User: The target is the ribonuclease VapC from Cellulosimicrobium cellulans. Its site mixes hydrophobic side chains with charged ones and exposed loop backbone. How does a binder cover the greasy parts while satisfying the polar groups beside them?

Target sequence: MAGYIVDNSVWGRIKVPEVRQAVEALTDVIYTVTPQRLEFLYSATSQEDFDKQQQFLDAVGVYLEPADDLNDTCEDIQRALATHGKLRSVGPVDVMIAAYAYRHRLTVLHYDSDFSDHIAASIQGFQQEWVVPRGSL

Starting minibinder, 76 residues: MVVISLATIRLIAIRLFVAFNDDDDDDGSDDSDDSDEKIKKLMKALEKLAKKANKEWKKEEKRKRKRKRKRKRKRK

Backbone model:
């Protein structure tokens, strides 16, 4: 299985031309996952805005159902963060997103150092990419 | 069916989504409201197309995995 989970740190910056161009240039499937979708839709300001944002998520990516062992994967990631002294550095939503990506060997596309500095440092085989070079925005 | 790829649907979705967020830059005239309604209809239609394409892609991915497993079980 190959592809991307695009973190909301990217969607929140999609009006930046460099970010938009980078996402448009991806050569593999974009997946959406429940924790990312919940976080995305949480910011909606009206029912109309909620529907618009939901339609976008449904159009931009393929929904990936949770694996039977997702909870175990989440706990393994959290335990690894704790072992590396990074437990309080990464919030639960980022842990869950990482669990989906790690379980399916997908890449998290982001603009959030939680993935590069904390999760990737704690989890061998976790795949992540900055959507544009760090610090360029 | 294969004419419209997931990548093309994604490109259109991003551009429509950015357009939704830029409609407030106009005067807020009747023309602006009419444009917003057209973009909303296009996004809804694109969502329906994407759901059909995603379902077909998922079916094809399952077929690919089944063929790969059969090849691995084959004796040499």

Expert: We can compare each mutant with the baseline, the best design so far. Structures and binding effects alike are computed by a model, not measured. Mutations always refer to the binder.

User: Arg73 sits in a binder loop with no lasting target contact. Give me a call on R73P: keep, cut, or indifferent?

Expert: Indifferent; predicted binding is flat. Pro73 doesn't engage the target either, so the starting design remains the baseline.

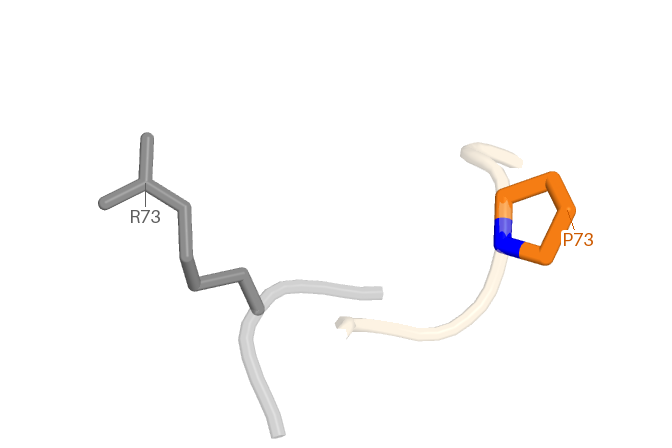
R73P, with the old binder overlaid on the new pose: old side chain gray, new orange, and no target residue (blue in other close-ups) near enough to draw. Dashes in these pictures mark polar contacts in a single prediction; the text counts only contacts that most of the models share.

User: In binder helix 1, Arg10 hydrogen-bonds to the backbone of target Leu26 and Asp28 and touches Ile30 and Val60. Binder Asn21 makes a backbone hydrogen bond with target Lys15. Judge R10L/N21D: does binding drop?

Expert: Yes, it is predicted to drop. Leu10 lies against target Val23, Ile30 and Val60, while Asp21 retains its bond and adds a salt bridge to target Lys52. Losing arginine's hydrogen bonds may outweigh that gain, though neither mutation is tested alone.

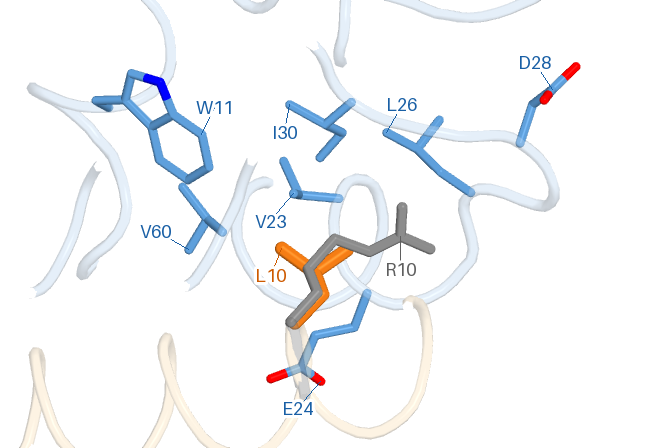
R10L among target residues including Leu26, Asp28, Ile30 and Val60.

User: Binder loop residue Asp22 forms a salt bridge with target Lys15. What's the likely effect of D22N?

Expert: Likely no real change in predicted binding. Asn22 only grazes that lysine, suggesting the bridge contributes little. The baseline keeps Asp22.

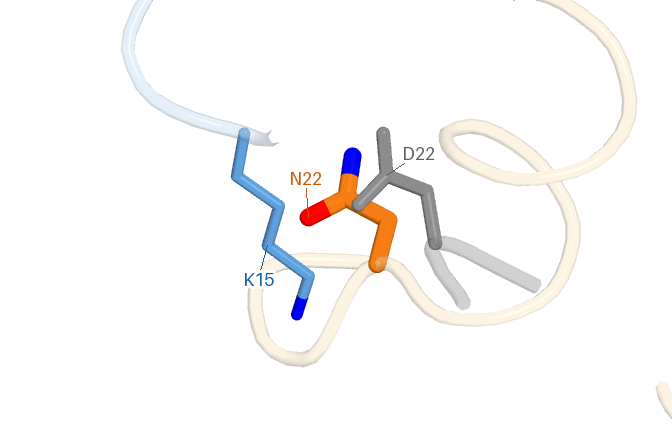
D22N beside target Lys15.

User: In binder helix 2, Leu46 rests on target Ala59, and Lys51 pairs with target Asp58. What happens to binding in L46R/K51Y?

Expert: It is expected to fall sharply. The mutant cannot be placed reliably, so its contacts are unknown. Putting a charge against a small hydrophobic residue is one possible cause.

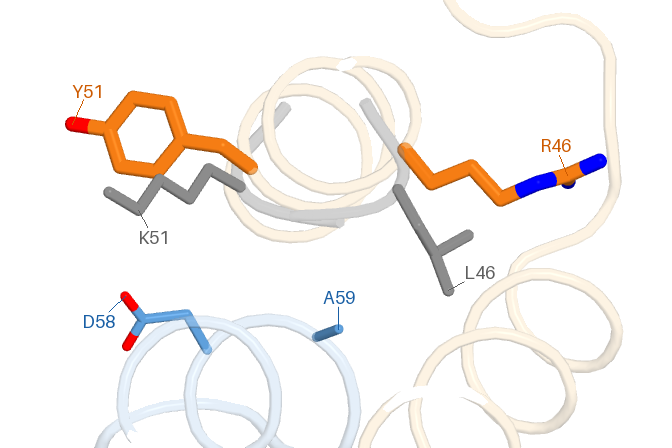
L46R/K51Y overlaid on the earlier pose, with target Asp58 and Ala59.

User: Binder Ile14 nestles among the target's Trp11, Ile14, Arg20, Val23 and Val60. I14Y/N21W/K51R also changes the partners of target Lys15 and Asp58. Keep, cut, or indifferent?

Expert: Cut; predicted binding is far worse, with no dependable bound structure. Tyrosine may be too large and polar for that pocket, but the three mutations can't be separated.

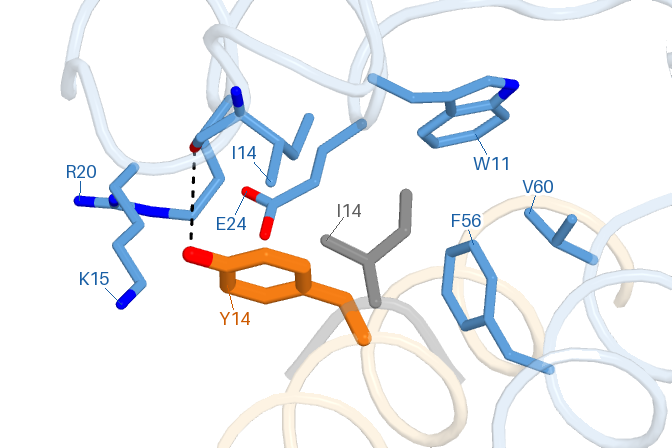
I14Y with nearby target residues including Trp11, Ile14, Arg20 and Val60.

User: Binder Ala50, in helix 2, meets target Ala59. Does binding drop with A50M?

Expert: Yes, steeply, in the prediction. No trustworthy pose emerges, but two facing alanines suggest a gap too narrow for methionine.

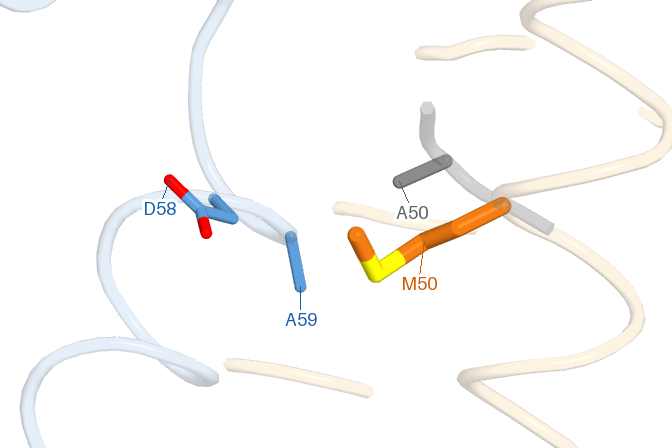
A50M with target Asp58 and Ala59.

User: Binder Asn21 bonds to target Lys15, Lys40 pairs with target Glu48, and Trp57 covers target Val29, Tyr31 and Val62. What's the likely effect of N21W/K40Y/W57Q?

Expert: A large predicted loss. Trp21 touches target Lys52, Tyr40 meets target Lys52 and Gln55, and Gln57 only skims target Met1 and Val29. Those contacts probably can't replace a hydrogen bond, a salt bridge and a broad aromatic surface.

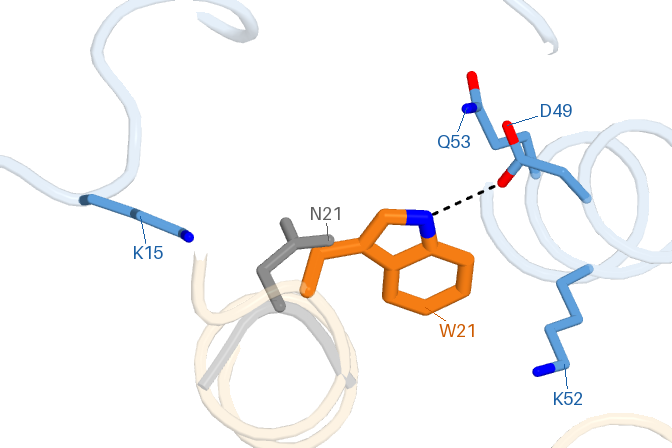
N21W with target Lys15, Asp49, Lys52 and Gln53.

User: Binder Phe17 lies against target Ile14, Phe40 and Phe56. What happens in I14V/F17Q/A50S, which also alters the residues facing target Trp11 and Ala59?

Expert: Predicted binding goes far down, and the pose is uncertain. All three mutations reduce hydrophobic character, which plausibly weakens the interface core.

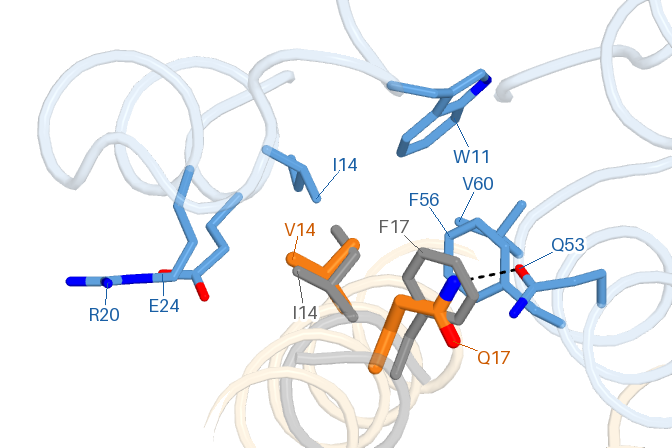
I14V/F17Q with target residues including Trp11, Ile14, Phe56 and Val60.

User: Binder Glu47, in helix 2, touches target Gln55 and Asp58, whose negative charge it shares. Your call on E47Q?

Expert: Keep; predicted binding improves. Gln47 retains both contacts and hydrogen-bonds to target Asp58. A similarly sized amide probably turns repulsion into attraction. This mutant becomes the baseline.

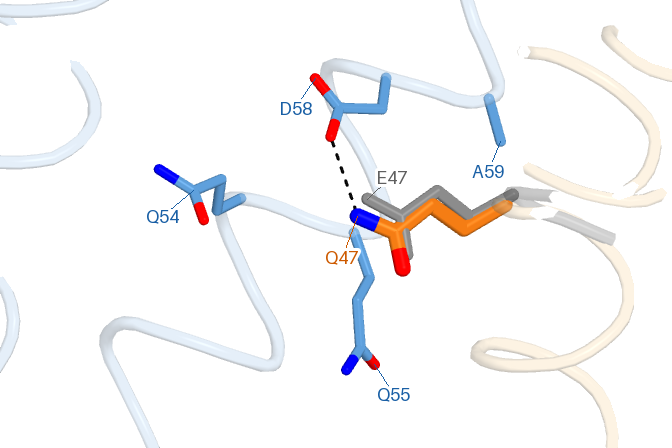
E47Q with target Gln54, Gln55, Asp58 and Ala59.

User: Binder Ala13 faces target Phe56 and Ala59, Lys51 pairs with target Asp58, and Lys58 bonds to the backbone of target Tyr63. Judge A13I/K51H/K58L: does binding drop?

Expert: Yes, modelled binding drops greatly. Ile13 additionally reaches target Val60, but His51 disengages and Leu58 merely brushes target Tyr31. Binder Ile14, Met43 and Leu46 each lose a contact, so the bulkier Ile13 may wedge the surfaces apart.

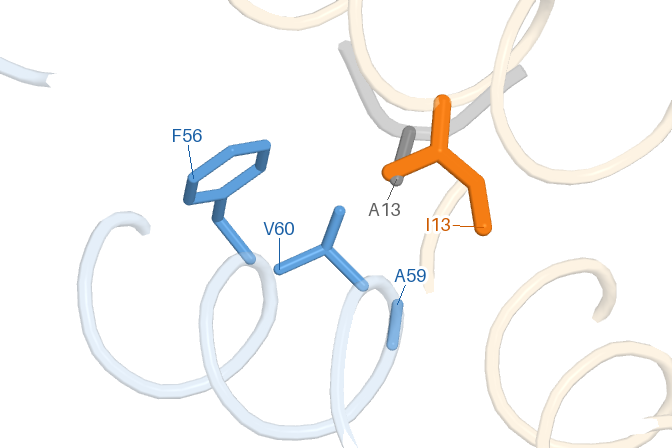
A13I with target Phe56, Ala59 and Val60.

User: A13T/F17M/K58I changes two neighbours of target Phe56, plus the lysine bonded to target Tyr63. What's the likely effect?

Expert: A large loss in computed binding. Thr13 adds target Val60, Met17 keeps only target Phe56, and Ile58 has no stable partner. Crowding at position 13, the missing ring and the lost hydrogen bond could all contribute.

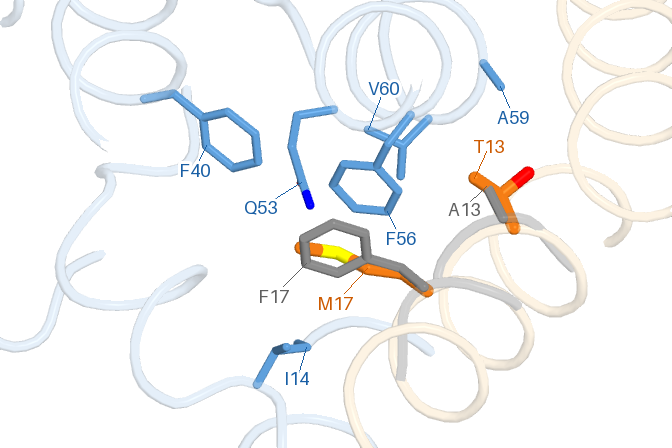
A13T/F17M with target residues including Ile14, Phe40, Phe56 and Ala59.

User: Binder Phe20 leans on target Lys52. What happens in A13S/F20W/W57D, which also replaces the alanine by target Phe56 and the tryptophan over target Val29 and Val62?

Expert: Binding is predicted to go down sharply. Trp20 still meets target Lys52, but Ser13 makes only faint contact and Asp57 has no lasting partner. Polar side chains seem poorly suited to those two hydrophobic patches.

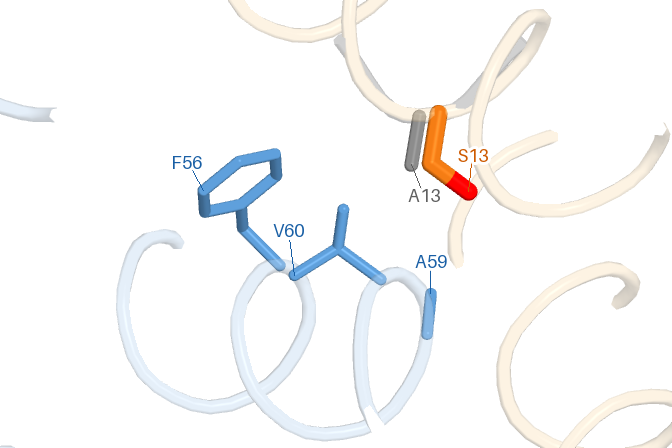
A13S with target Phe56, Ala59 and Val60.

User: F20L/R73P/R75G replaces that ring on target Lys52 and two loop arginines with no regular target contact. Keep, cut, or indifferent?

Expert: Keep; modelled binding improves, and all three join the baseline. Leu20 stays on target Lys52, Pro73 and Gly75 remain unengaged, and binder Lys44 now touches target Gln55. These contacts don't clearly explain the gain, and R73P alone is neutral in the starting design.

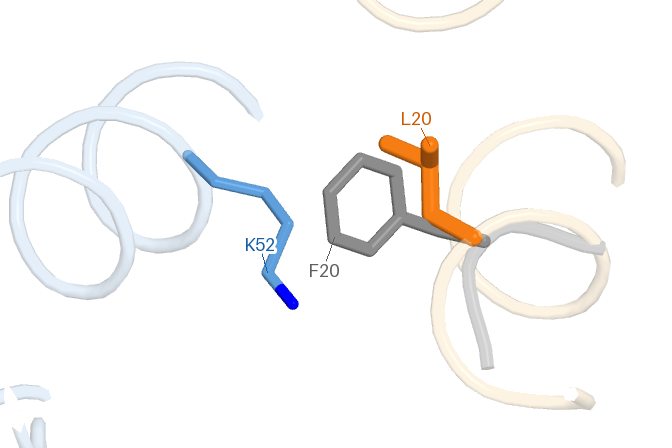
F20L beside target Lys52.

User: Binder Leu11 touches target Glu24, Met43 spans target Gln55 and Phe56, and Leu46 meets target Ala59. Judge L11H/M43Q/L46M: does binding drop?

Expert: Yes, predicted binding drops. His11 preserves its contact, but Gln43 leaves target Phe56 and bonds to the backbone of target Lys52, while Met46 hardly reaches target Ala59. The new bond apparently doesn't repay the lost hydrophobic packing.

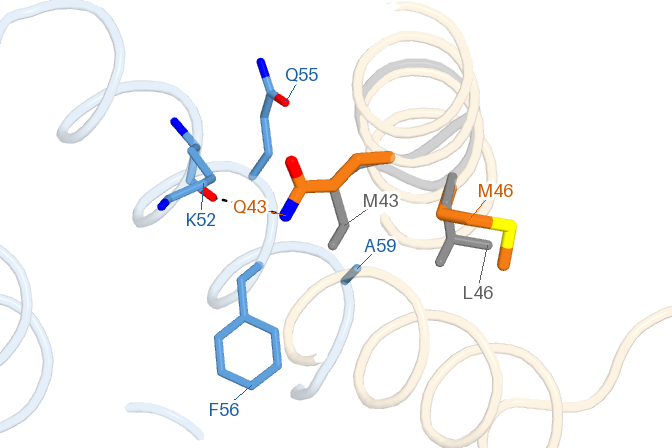
M43Q/L46M with target Lys52, Gln55, Phe56 and Ala59.

User: What's the likely effect of M43F alone, at that same spot against target Gln55 and Phe56?

Expert: A loss in predicted binding. Phe43 keeps both neighbours, but binder Lys51 loses its salt bridge to target Asp58, and Lys44 leaves target Gln55. A rigid ring may fit less comfortably than flexible methionine.

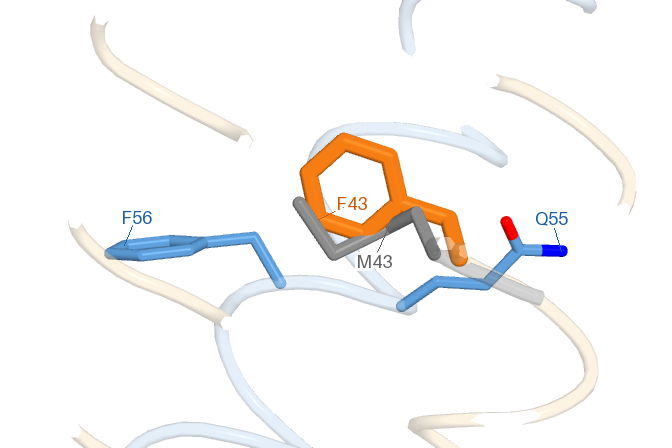
M43F with target Gln55 and Phe56.

User: Binder Leu6 just brushes target Val29 and Val62, while Leu46 sits on target Ala59. What happens to binding in L6W/L46F?

Expert: It is expected to go far down. Trp6 lies against target Asp28 and Val29, but Phe46 scarcely meets target Ala59, and binder Ala13 loses target Phe56. The added bulk may disturb how the helices sit.

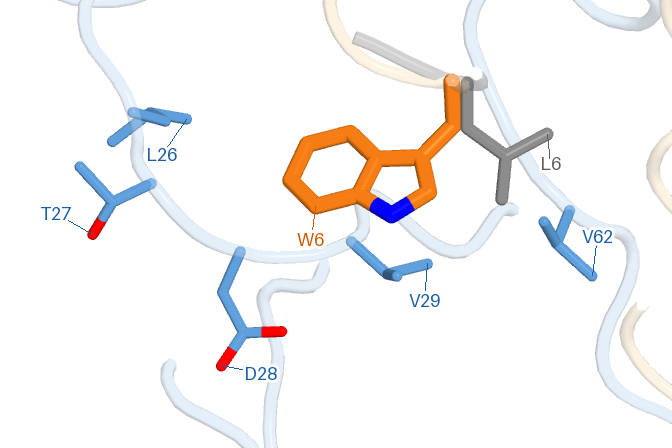
L6W with target residues including Asp28, Val29 and Val62.

User: Binder Trp57 covers the target's Val29, Tyr31 and Val62, and Lys58 touches target Val62 and bonds to the Tyr63 backbone. Give me a call on W57I/K58V.

Expert: Cut; computed binding worsens. Ile57 holds both valines but loses target Tyr31, and Val58 only grazes target Val62 and Tyr63. Shorter nonpolar side chains probably sacrifice useful reach and hydrogen bonding.

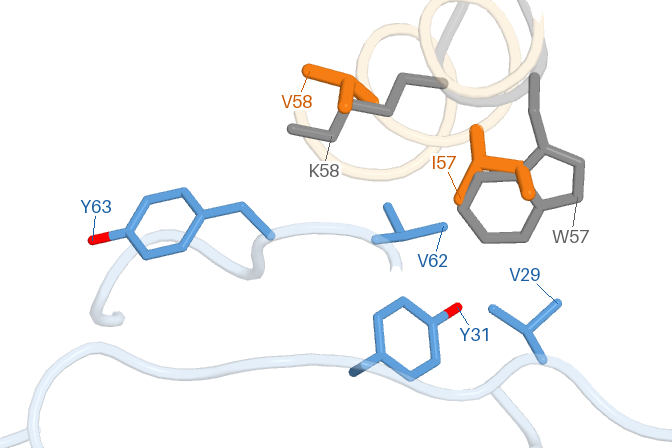
W57I/K58V with target Val29, Tyr31, Val62 and Tyr63.

User: Neither Ala7 in binder helix 1 nor Asp34 in helix 2 consistently touches the target. Judge A7L/D34K: does binding drop?

Expert: No, it is predicted to climb, and both enter the baseline. Leu7 reaches target Thr27, while Lys34 stays unengaged. Binder Leu6 settles onto target Val29 and Val62, and Ile9 onto target Ala59, although binder Lys51 loses its salt bridge. Broader helix 1 packing may explain the gain, but the charge reversal could also matter.

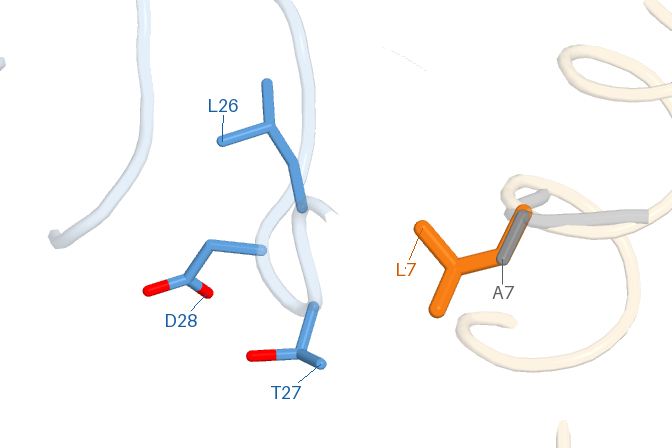
A7L with target Leu26, Thr27 and Asp28.

User: Binder Arg15 pairs with target Glu24, Asn54 bonds to the backbone of target Gly61, and Trp57 bonds to target Tyr31 beside the two valines. What's the likely effect of R15E/N54H/W57Y?

Expert: Likely no real change in modelled binding, so the baseline stands. Glu15 pairs with target Arg20 but sits near the like-charged Glu24. His54 touches target Gly61 and Val62 without the hydrogen bond, and Tyr57 preserves tryptophan's contacts. Gains and losses may cancel.

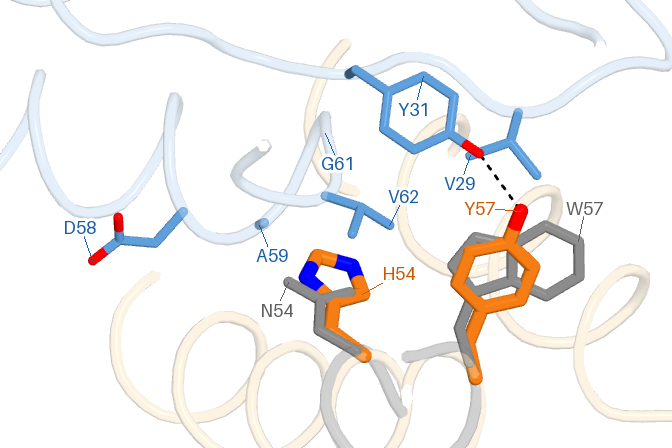
N54H/W57Y with target residues including Val29, Tyr31, Gly61 and Val62.

User: Which design comes out best overall?

Expert: The one carrying A7L/F20L/D34K/E47Q/R73P/R75G. It is predicted to bind far better than the start, with a confidently modelled interface.

Final sequence: MVVISLLTIRLIAIRLFVALNDDDDDDGSDDSDKSDEKIKKLMKALQKLAKKANKEWKKEEKRKRKRKRKRKPKGK

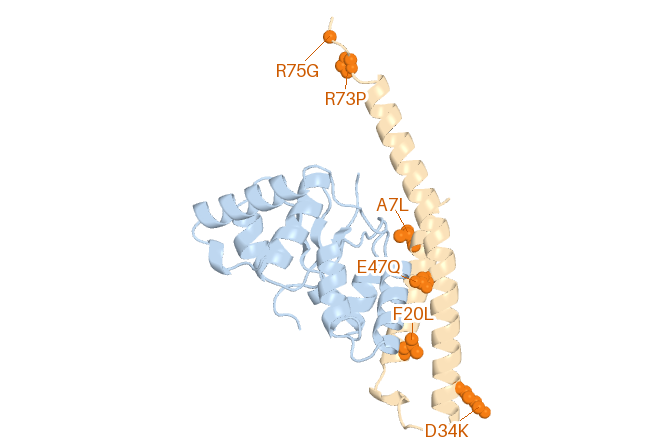
The final complex, with the target pale blue, the binder pale orange and side chains that differ from the start as orange spheres.

User: So what does this target want from a binder?

Expert: The predictions favor a closely fitted hydrophobic core: binder Ile14 by target Trp11, Phe17 against target Phe40 and Phe56, and flexible Met43 beside target Phe56. Around target Ala59 they favor the binder's Leu46 and small Ala13 and Ala50. Of these, only positions 43 and 50 are tested singly.

At the edges, they favor hydrogen-bond donors: binder Arg10 and Lys58 for the target's loop backbone, and neutral Gln47 for target Asp58. Position 57 appears to suit an aromatic that can bond to target Tyr31, either tryptophan or tyrosine. Leucines at 7 and 20 accompany gains, while the salt bridges from binder Asp22 and Lys51 look dispensable.

They disfavor extra bulk around target Ala59, polar replacements in the core, a negative charge facing target Asp58, and giving up the ring at binder position 57.